# Designing a minibinder against an Actinomycetes thioredoxin

Target, a thioredoxin from Actinomycetes (possibly a single domain): MPDDTAGLIELRAEDFEDVLAGNDFLVINFGASWCGPCRAFRTAYTDTADENRDITFALVDVEKQPELRTAFDVEAIPKIAVLRGGALVFAHEGALPEEALQDVLRQVRELDVEELRRAAAASRA

Starting binder, 92 residues: SREAIRRILRRFIRELRDAIRRGDDIADFLRYFLRNFTPEQEREILRASSRREALRLLARFFHRAAQRYFRENGLAGYADALIFFFRFLRRV

Here is the predicted structure of the unmutated complex.
């Protein structure tokens, strides 16, 4: 795993599966170094990560990680994806104010993760 | 080239069928995808201007099918479907 600063992981194609498997509550911020709105959003994202240290926050540079960009069908940046309990529970293209991102996470925390897992298992049967 | 795109799509379908035969956790979703993958979608992929555009179209169709299937059948399998598709992208 790349070194973690303030709970942020720089996610790469080679790390993706391990990060997804090891983190039941994962937030991904898709961006690029040339993207002004992505840079402006970075403060809100970092502050949110600092306040939610039980959640894994990742960054993806879509220019360096084309497979991840394609896999998540990223059309516009910044894009936020939230994965919880094996489900993609939130996706949004565009920057969010910190308060909005915190509200999304509060709602995701209220999801019944065990019910999500049982439903998936029952669907396979 | 169009031949390269055709090979990519044929490989994707083969990998789907292999995963179904193995009984992978997402086999039911993969069957759903195959049943609902239309001739129009196939033609759109085959007409793509580049290999990269063909893969983007395939990803879009795969995601739309996954969103629909897992919304109706429980959301938790979405990550596994994403990993399946991601592994395919890494191989091509």
């Amino acid at each position: 795993m790349p070194d973690d600063t303030a709970g942020l992981i720089e996610l790469r194609a080679e790390d993706f599966e391990d990060v997804l498997a090891g983190n039941d509550f994962l937030v991904i911020n898709f961006g690029a170094s040339w993207c002004g709105p992505c840079r402006a959003f970075r403060t809100a994202y970092t502050d949110t990560a600092d306040e939610n240290r039980d959640i894994t926050f990742a960054l993806v540079d879509v220019e360096k990680q084309p497979e991840l960009r394609t896999a998540f069908d990223v059309e516009a940046i910044p894009k936020i994806a939230v994965l919880r309990g094996g489900a993609l529970v939130f996706a949004h293209e565009g920057a969010l104010p910190e308060e909005a991102l915190q509200d999304v996470l509060r709602q995701v925390r209220e999801l019944d993760v065990e019910e999500l897992r049982r439903a998936a298992a029952a669907s396979r049967a | 080239s169009r031949e390269a795109i055709r090979r990519i799509l044929r490989r994707f379908i083969r990998e789907l069928r292999d995963a179904i035969r193995r009984g992978d956790d997402i086999a039911d979703f993969l069957r759903y995808f195959l049943r609902n993958f239309t001739p129009e979608q196939e033609r759109e992929i085959l007409r793509a201007s580049s290999r990269r555009e063909a893969l983007r179209l395939l990803a879009r169709f795969f995601h739309r099918a996954a969103q629909r299937y897992f919304r109706e059948n429980g959301l938790a399998g979405y990550a596994d479907a994403l990993i399946f598709f991601f592994r395919f992208l890494r191989r091509v």

The target site combines helical surfaces (A13 to L20, E67 to F72, L116 to R124) with strand residues L83, A87 and L88 and loop residues D73, E75 and G86. The binder meets it mainly through helices 4 and 5 and the loop between them. All structures and outcomes here are computed predictions, not laboratory measurements.

Each trial alters the current lead, initially the starting binder, and its substitutions carry forward only where stated. Residues belong to the binder unless marked as the target's.

## Trial 1

Q: What verdict do the predictions give R56→K + L75→F + L89→F?

A: Very unfavourable; predicted binding drops sharply. Before, R56 grazes target T70, L75 rests on target L116, and L89 lies against target E67, T70 and A71. The variant has no reliable placement. The phenylalanines may be too bulky, but no substitution is isolated.

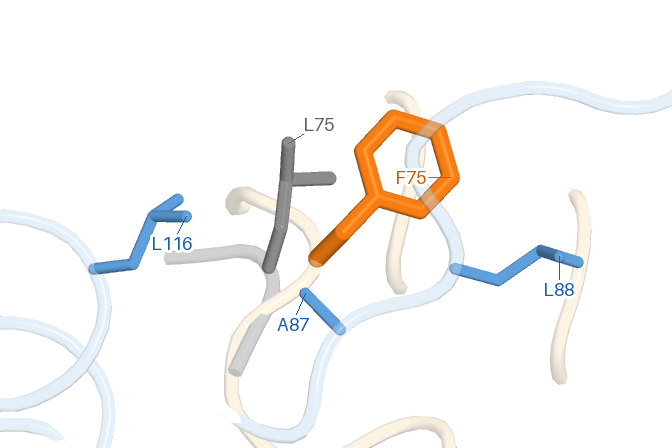
L75→F near target A87, L88 and L116, with the old side chain gray, the new one orange and target residues blue. Dashes in these pictures mark polar contacts in a single prediction; the text counts only contacts that most of the models share.

## Trial 2

Q: How would L89→Y change modelled engagement with the target?

A: It weakens modelled engagement. This helix 5 position keeps target E67 and T70 but loses A71. New contacts elsewhere, including a salt bridge from R64 to target E75, do not compensate. Leucine probably fits this helical surface better than a rigid ring.

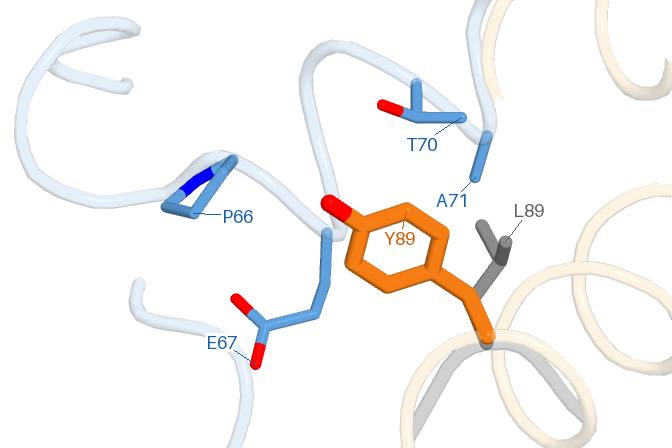
L89→Y near target E67, T70 and A71.

## Trial 3

Q: Is complex formation predicted to be favoured or disfavoured by Y78→R?

A: Favoured, and this becomes the current lead. Y78, in helix 5, touches target L88 and forms a backbone hydrogen bond with target G86. Arginine only brushes target S123, and A79 stops packing against target G86. These contacts do not explain the gain.

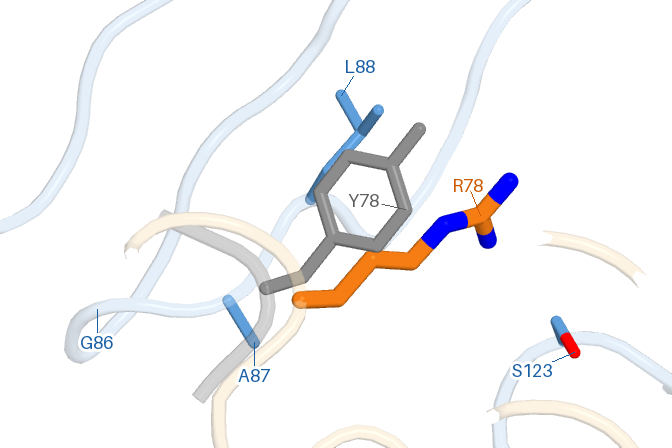
Y78→R near target G86, L88 and S123.

## Trial 4

Q: Does R71→Q + L75→V + I83→V weaken or strengthen the predicted grip?

A: It strengthens the predicted grip, and all three carry forward. Loop position 75 trades glancing contact with target L116 and A119 for packing against target A87. V83 keeps target E17 but loses L20, and A79 regains target G86. Neither residue at 71 makes lasting contact. The loop may sit more snugly, though the credit cannot be divided.

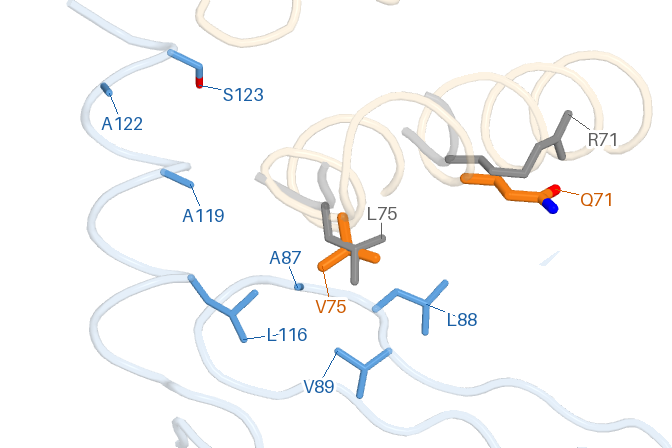
L75→V and R71→Q, with target A87, L116 and A119.

## Trial 5

Q: What is the computed verdict on A79→I + V83→G + L89→P?

A: Very unfavourable; computed binding falls steeply, and no dependable complex emerges. In the current lead, A79 sits against target G86 and A87, V83 against target E17, and L89 against target E67, T70 and A71. Glycine and proline may destabilise helix 5, while isoleucine may crowd the target.

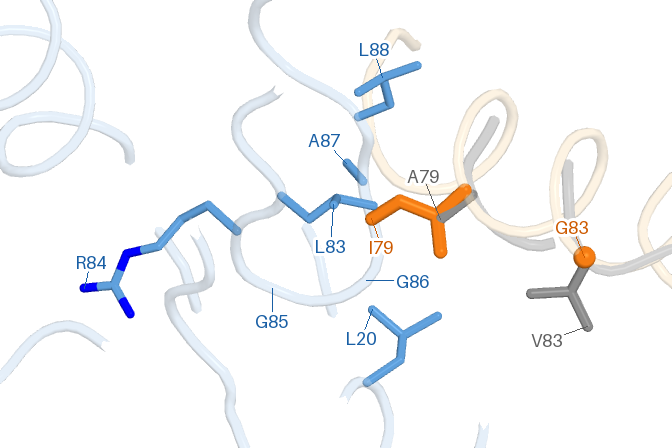
A79→I and V83→G, laid onto the earlier design's pose, near target L20, G86 and A87.

## Trial 6

Q: How would V75→L + L82→F + L89→H change predicted engagement?

A: It greatly weakens predicted engagement, leaving the binder's position uncertain. V75 normally meets target A87, L82 meets target F16 and F72, and L89 covers target E67, T70 and A71. Rings at 82 and 89 may fit poorly where leucines nestle.

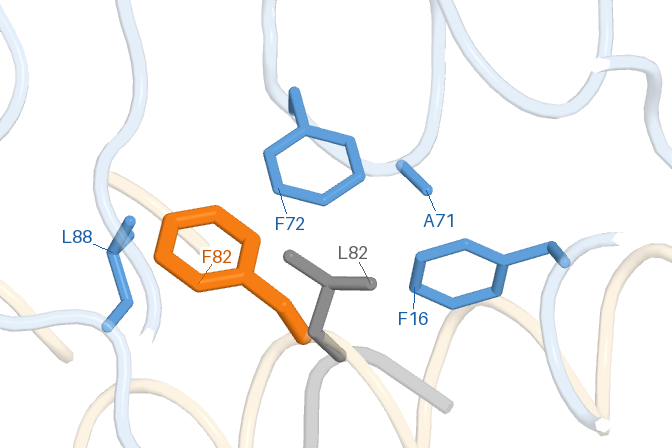
L82→F near target F16, A71 and F72.

## Trial 7

Q: Does the model favour complex formation after R56→Q + R60→F + V83→A?

A: No, it is strongly disfavoured. Q56 removes a positive charge near target R69, but F60 cannot keep arginine's salt bridges from helix 4 to target D73 and E75. A83 gives up target E17 and only skims L20, while L89 loses target E67. The missing bridges are a plausible cause.

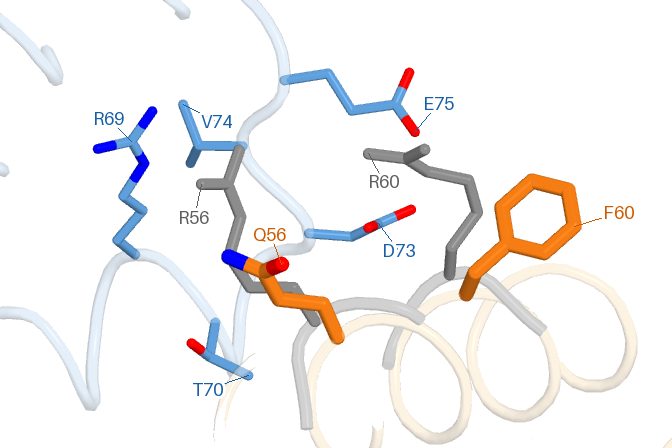
R60→F and R56→Q near target R69, D73 and E75.

## Trial 8

Q: Is L55→Y + R56→E + F86→D expected to tighten or loosen the grip?

A: The expected grip is far looser, with no trustworthy placement. L55 only grazes target T70, and R56 lies near target R69. F86, however, reaches target A13, F16, E17, E67, L68 and A71. Aspartate there would put negative charge in a greasy patch rimmed by glutamates, the likeliest problem.

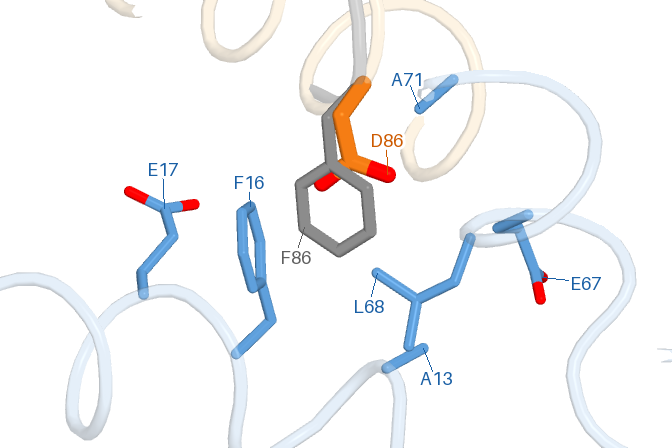
F86→D, laid onto the earlier design's pose, near target F16, E17, E67 and L68.

## Trial 9

Q: What verdict does the model give R78→Y?

A: Very unfavourable; modelled binding goes well down. In the current lead arginine touches target L88, and tyrosine does too. A79 gains a backbone hydrogen bond to target G86 but loses target A87, and R60 stops packing against target E75. This agrees with trial 3, although the contacts offer no clear reason.

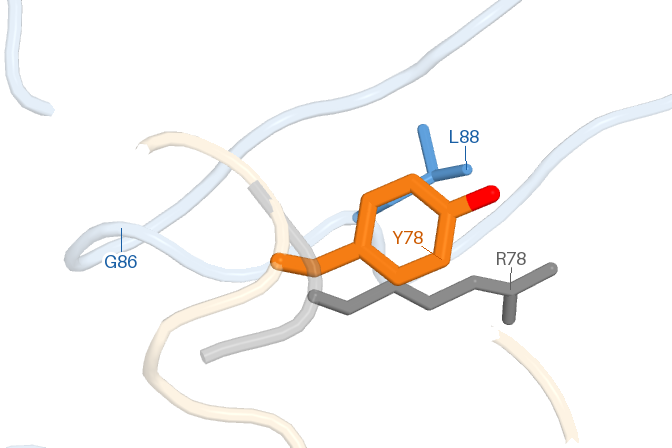
R78→Y near target G86 and L88.

## Trial 10

Q: How would D25→H + L82→M + L89→T alter computed engagement?

A: It weakens computed engagement greatly. H25 touches target S123 and R124 but lacks aspartate's salt bridge to R124. M82 keeps target F72 while exchanging F16 for A71. The shorter T89 loses target A71 and scarcely reaches E67 and T70. Poorer hydrophobic packing along helix 5 may be responsible.

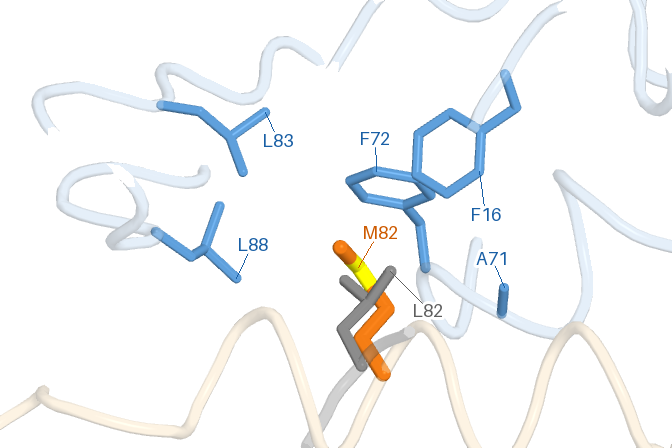
L82→M near target F16, A71 and F72.

## Trial 11

Q: Is predicted complex formation favoured or disfavoured by D25→E + V83→P + F86→T?

A: Strongly disfavoured, and no credible arrangement is found. Glutamate keeps the charge that D25 pairs with target R124. Proline, though, may kink helix 5 beside target E17, and threonine is probably too small to replace F86 against target F16 and L68.

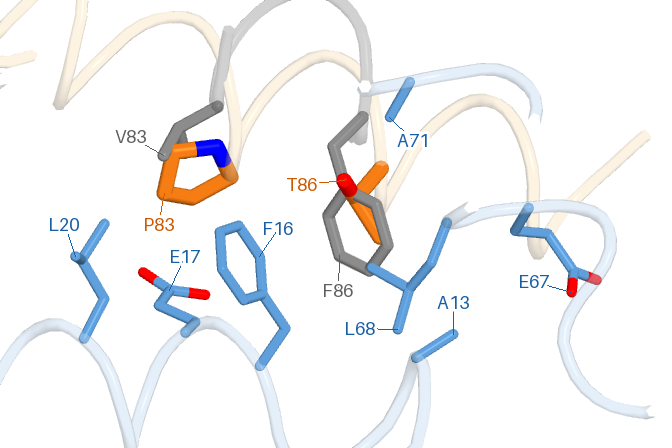
F86→T and V83→P near target F16, E17 and L68.

## Trial 12

Q: Does D25→P + F62→Y + V75→P weaken or strengthen the modelled grip?

A: It strengthens the modelled grip, and all three join the current lead. P25 gives up the salt bridge but lies against target S123 and R124. P75 adds target L116 to A87, and A79 gains a backbone hydrogen bond to target G86. Position 62 has no stable contact before or after. The prolines may usefully stiffen their loops, but neither is tested alone.

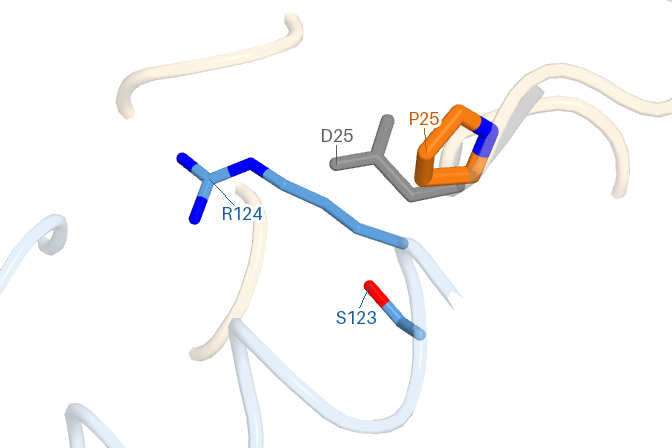
D25→P near target S123 and R124.

## Trial 13

Q: What is the predicted verdict on P25→T + R56→W + D80→A?

A: Very unfavourable; predicted binding falls a long way. W56 keeps contact with target R69 and adds a hydrogen bond to target T70. However, T25 loses target S123, A80 forfeits the salt bridge D80 makes with target R124, and R60 stops packing against target D73. These losses may outweigh the new bond.

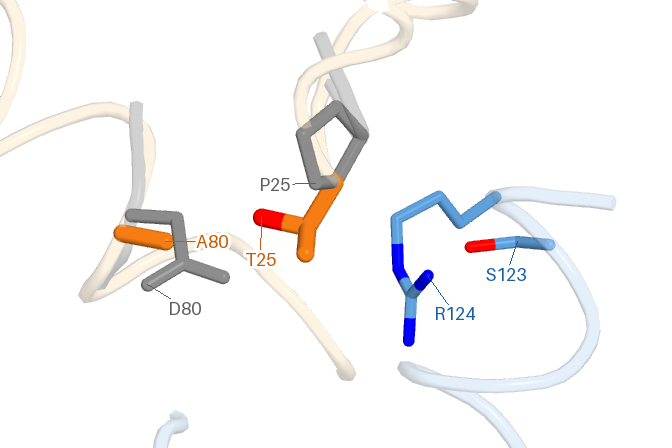
P25→T and D80→A near target S123 and R124.

## Trial 14

Q: How would R56→K + R60→Y + R78→Y change expected engagement?

A: It weakens expected engagement. K56 leaves a positive charge near target R69, and Y78 touches target L88 as arginine does. Y60 only brushes target D73 and E75, without salt bridges, and L82 loses target F16. Uncoupling the acidic loop probably contributes.

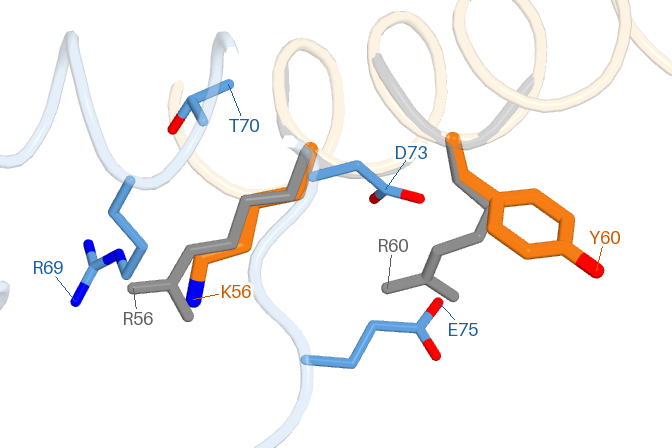
R60→Y and R56→K near target R69, D73 and E75.

## Trial 15

Q: Is complex formation predicted to be favoured by R60→Y alone?

A: No, it is strongly disfavoured. The salt bridges to target D73 and E75 vanish, tyrosine just grazes target T70, and the binder shifts. A59 loses target T70, while H63 moves from target D73 to T70 and A71. This isolated substitution suggests that R60's charge helps hold helix 4 in place.

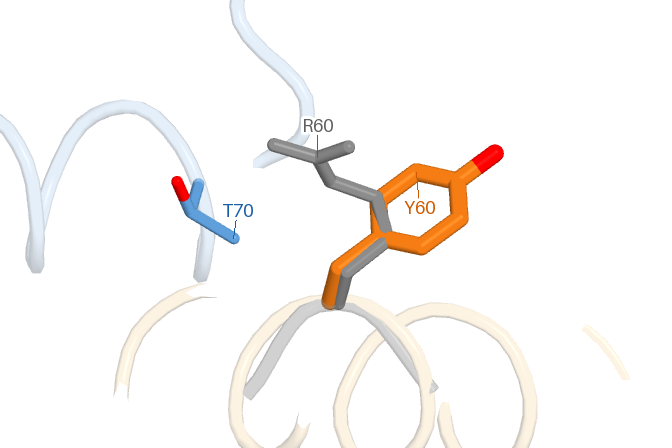
R60→Y near target T70, with the old binder laid onto the new pose.

## Trial 16

Q: Does P25→L + R56→E + A79→G weaken or strengthen the computed grip?

A: It weakens the computed grip. L25 adds target A120 to its contacts, but E56 leaves target R69 despite their opposite charges. G79 keeps the backbone hydrogen bond to target G86 without alanine's packing, and D80 loses its bridge to target R124. Glycine may loosen helix 5.

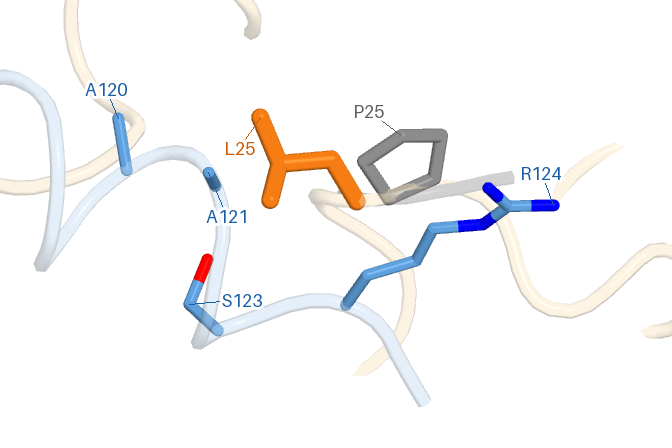
P25→L near target A120, S123 and R124.

## Trial 17

Q: What is the modelled verdict on R56→N + P75→K + L82→P?

A: Very unfavourable; modelled binding drops sharply. N56 leaves target R69 and hydrogen-bonds to T70, but K75 abandons target A87 and L116. P82 keeps target F72 without F16, and A79 detaches from target G86. Lysine probably suits its nonpolar neighbours poorly, and proline may distort helix 5.

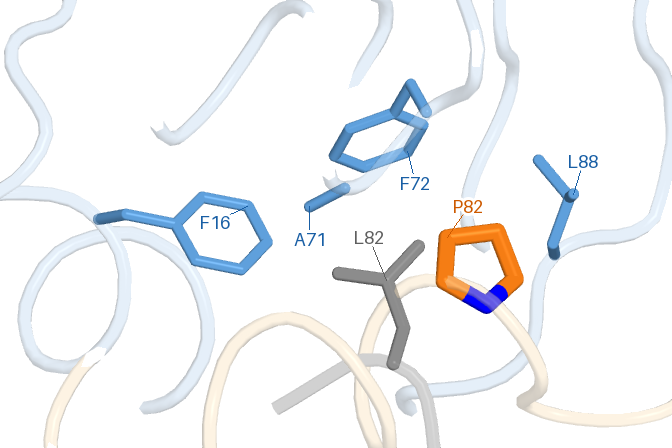
L82→P near target F16 and F72.

## Trial 18

Q: How would H63→K + A76→H + R78→M change predicted engagement?

A: It weakens predicted engagement. K63 adds a salt bridge to target D73 but approaches the like-charged target K79. H76 swaps packing against target A119 and A120 for a hydrogen bond to the backbone of target G85. M78 retains target L88. Both P25 and D80 lose target R124, so the binder may sit less well against that helix.

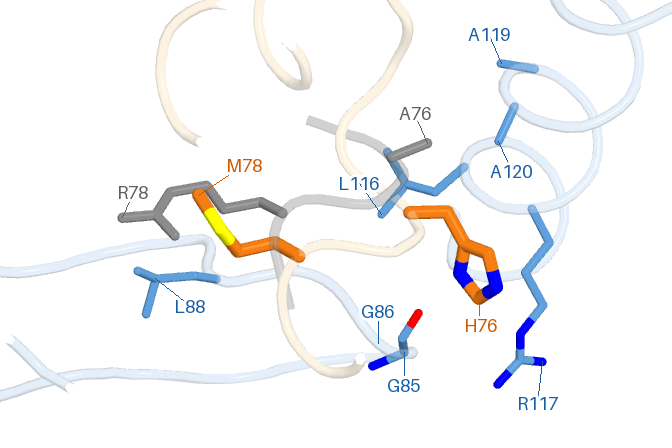
A76→H and R78→M near target G85, L88, A119 and A120.

## Trial 19

Q: Do the predictions favour or disfavour complex formation with R90→E?

A: They strongly disfavour it. Arginine, on helix 5, lies against target A13 and E67. Glutamate loses both and places negative charge near target E17. Repulsion plausibly contributes, and H63's new contacts with target A71 and F72 do not offset the loss.

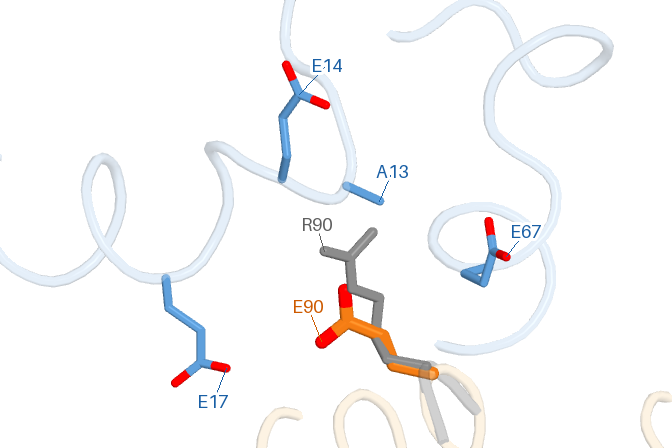
R90→E near target A13, E17 and E67.

## The resulting design

The overall best comes from trial 12 and carries D25→P + F62→Y + R71→Q + L75→P + Y78→R + I83→V. It is predicted to bind far better than the starting binder, with a confidently modelled interface.

Final sequence: SREAIRRILRRFIRELRDAIRRGDPIADFLRYFLRNFTPEQEREILRASSRREALRLLARFYHRAAQRYFQENGPAGRADALVFFFRFLRRV

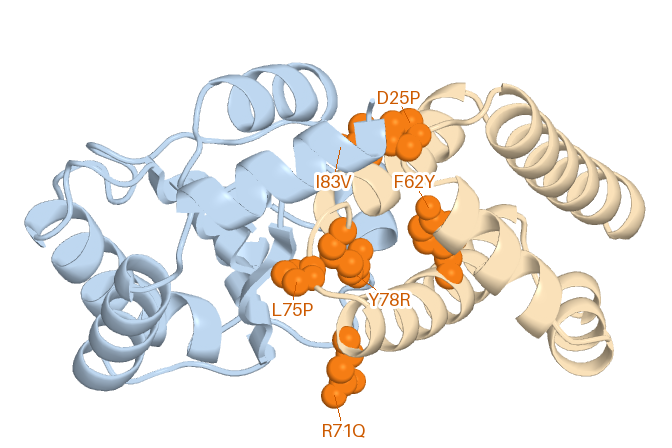
The whole final complex, with the target pale blue, the binder pale orange and side chains that differ from the start as orange spheres.

## What this target wants

The predictions favour a hydrophobic face on helix 5: L82 against target F16 and F72, F86 in the patch around target F16 and L68, and L89 along target E67, T70 and A71. Every variant replacing one of these fares worse, although only L89→Y is tested alone.

They also favour positive charge beside the target's acids. Single substitutions support R60 at target D73 and E75, and R90 near target E17 and E67. R87 bridges to target E17 but is never varied. Arginine outperforms tyrosine at 78, for unclear reasons.

With less certainty, they favour compact residues at the edges: P25 by target S123 and R124, P75 by target A87 and L116, A76 by target A119 and A120, A79 by target G86, and V83 by target E17, with D80 pairing with target R124.

The predictions argue against aromatic rings at 60 and 89 and an acid at 90. Combined substitutions also caution against small polar residues at 86 and proline or glycine within helix 5.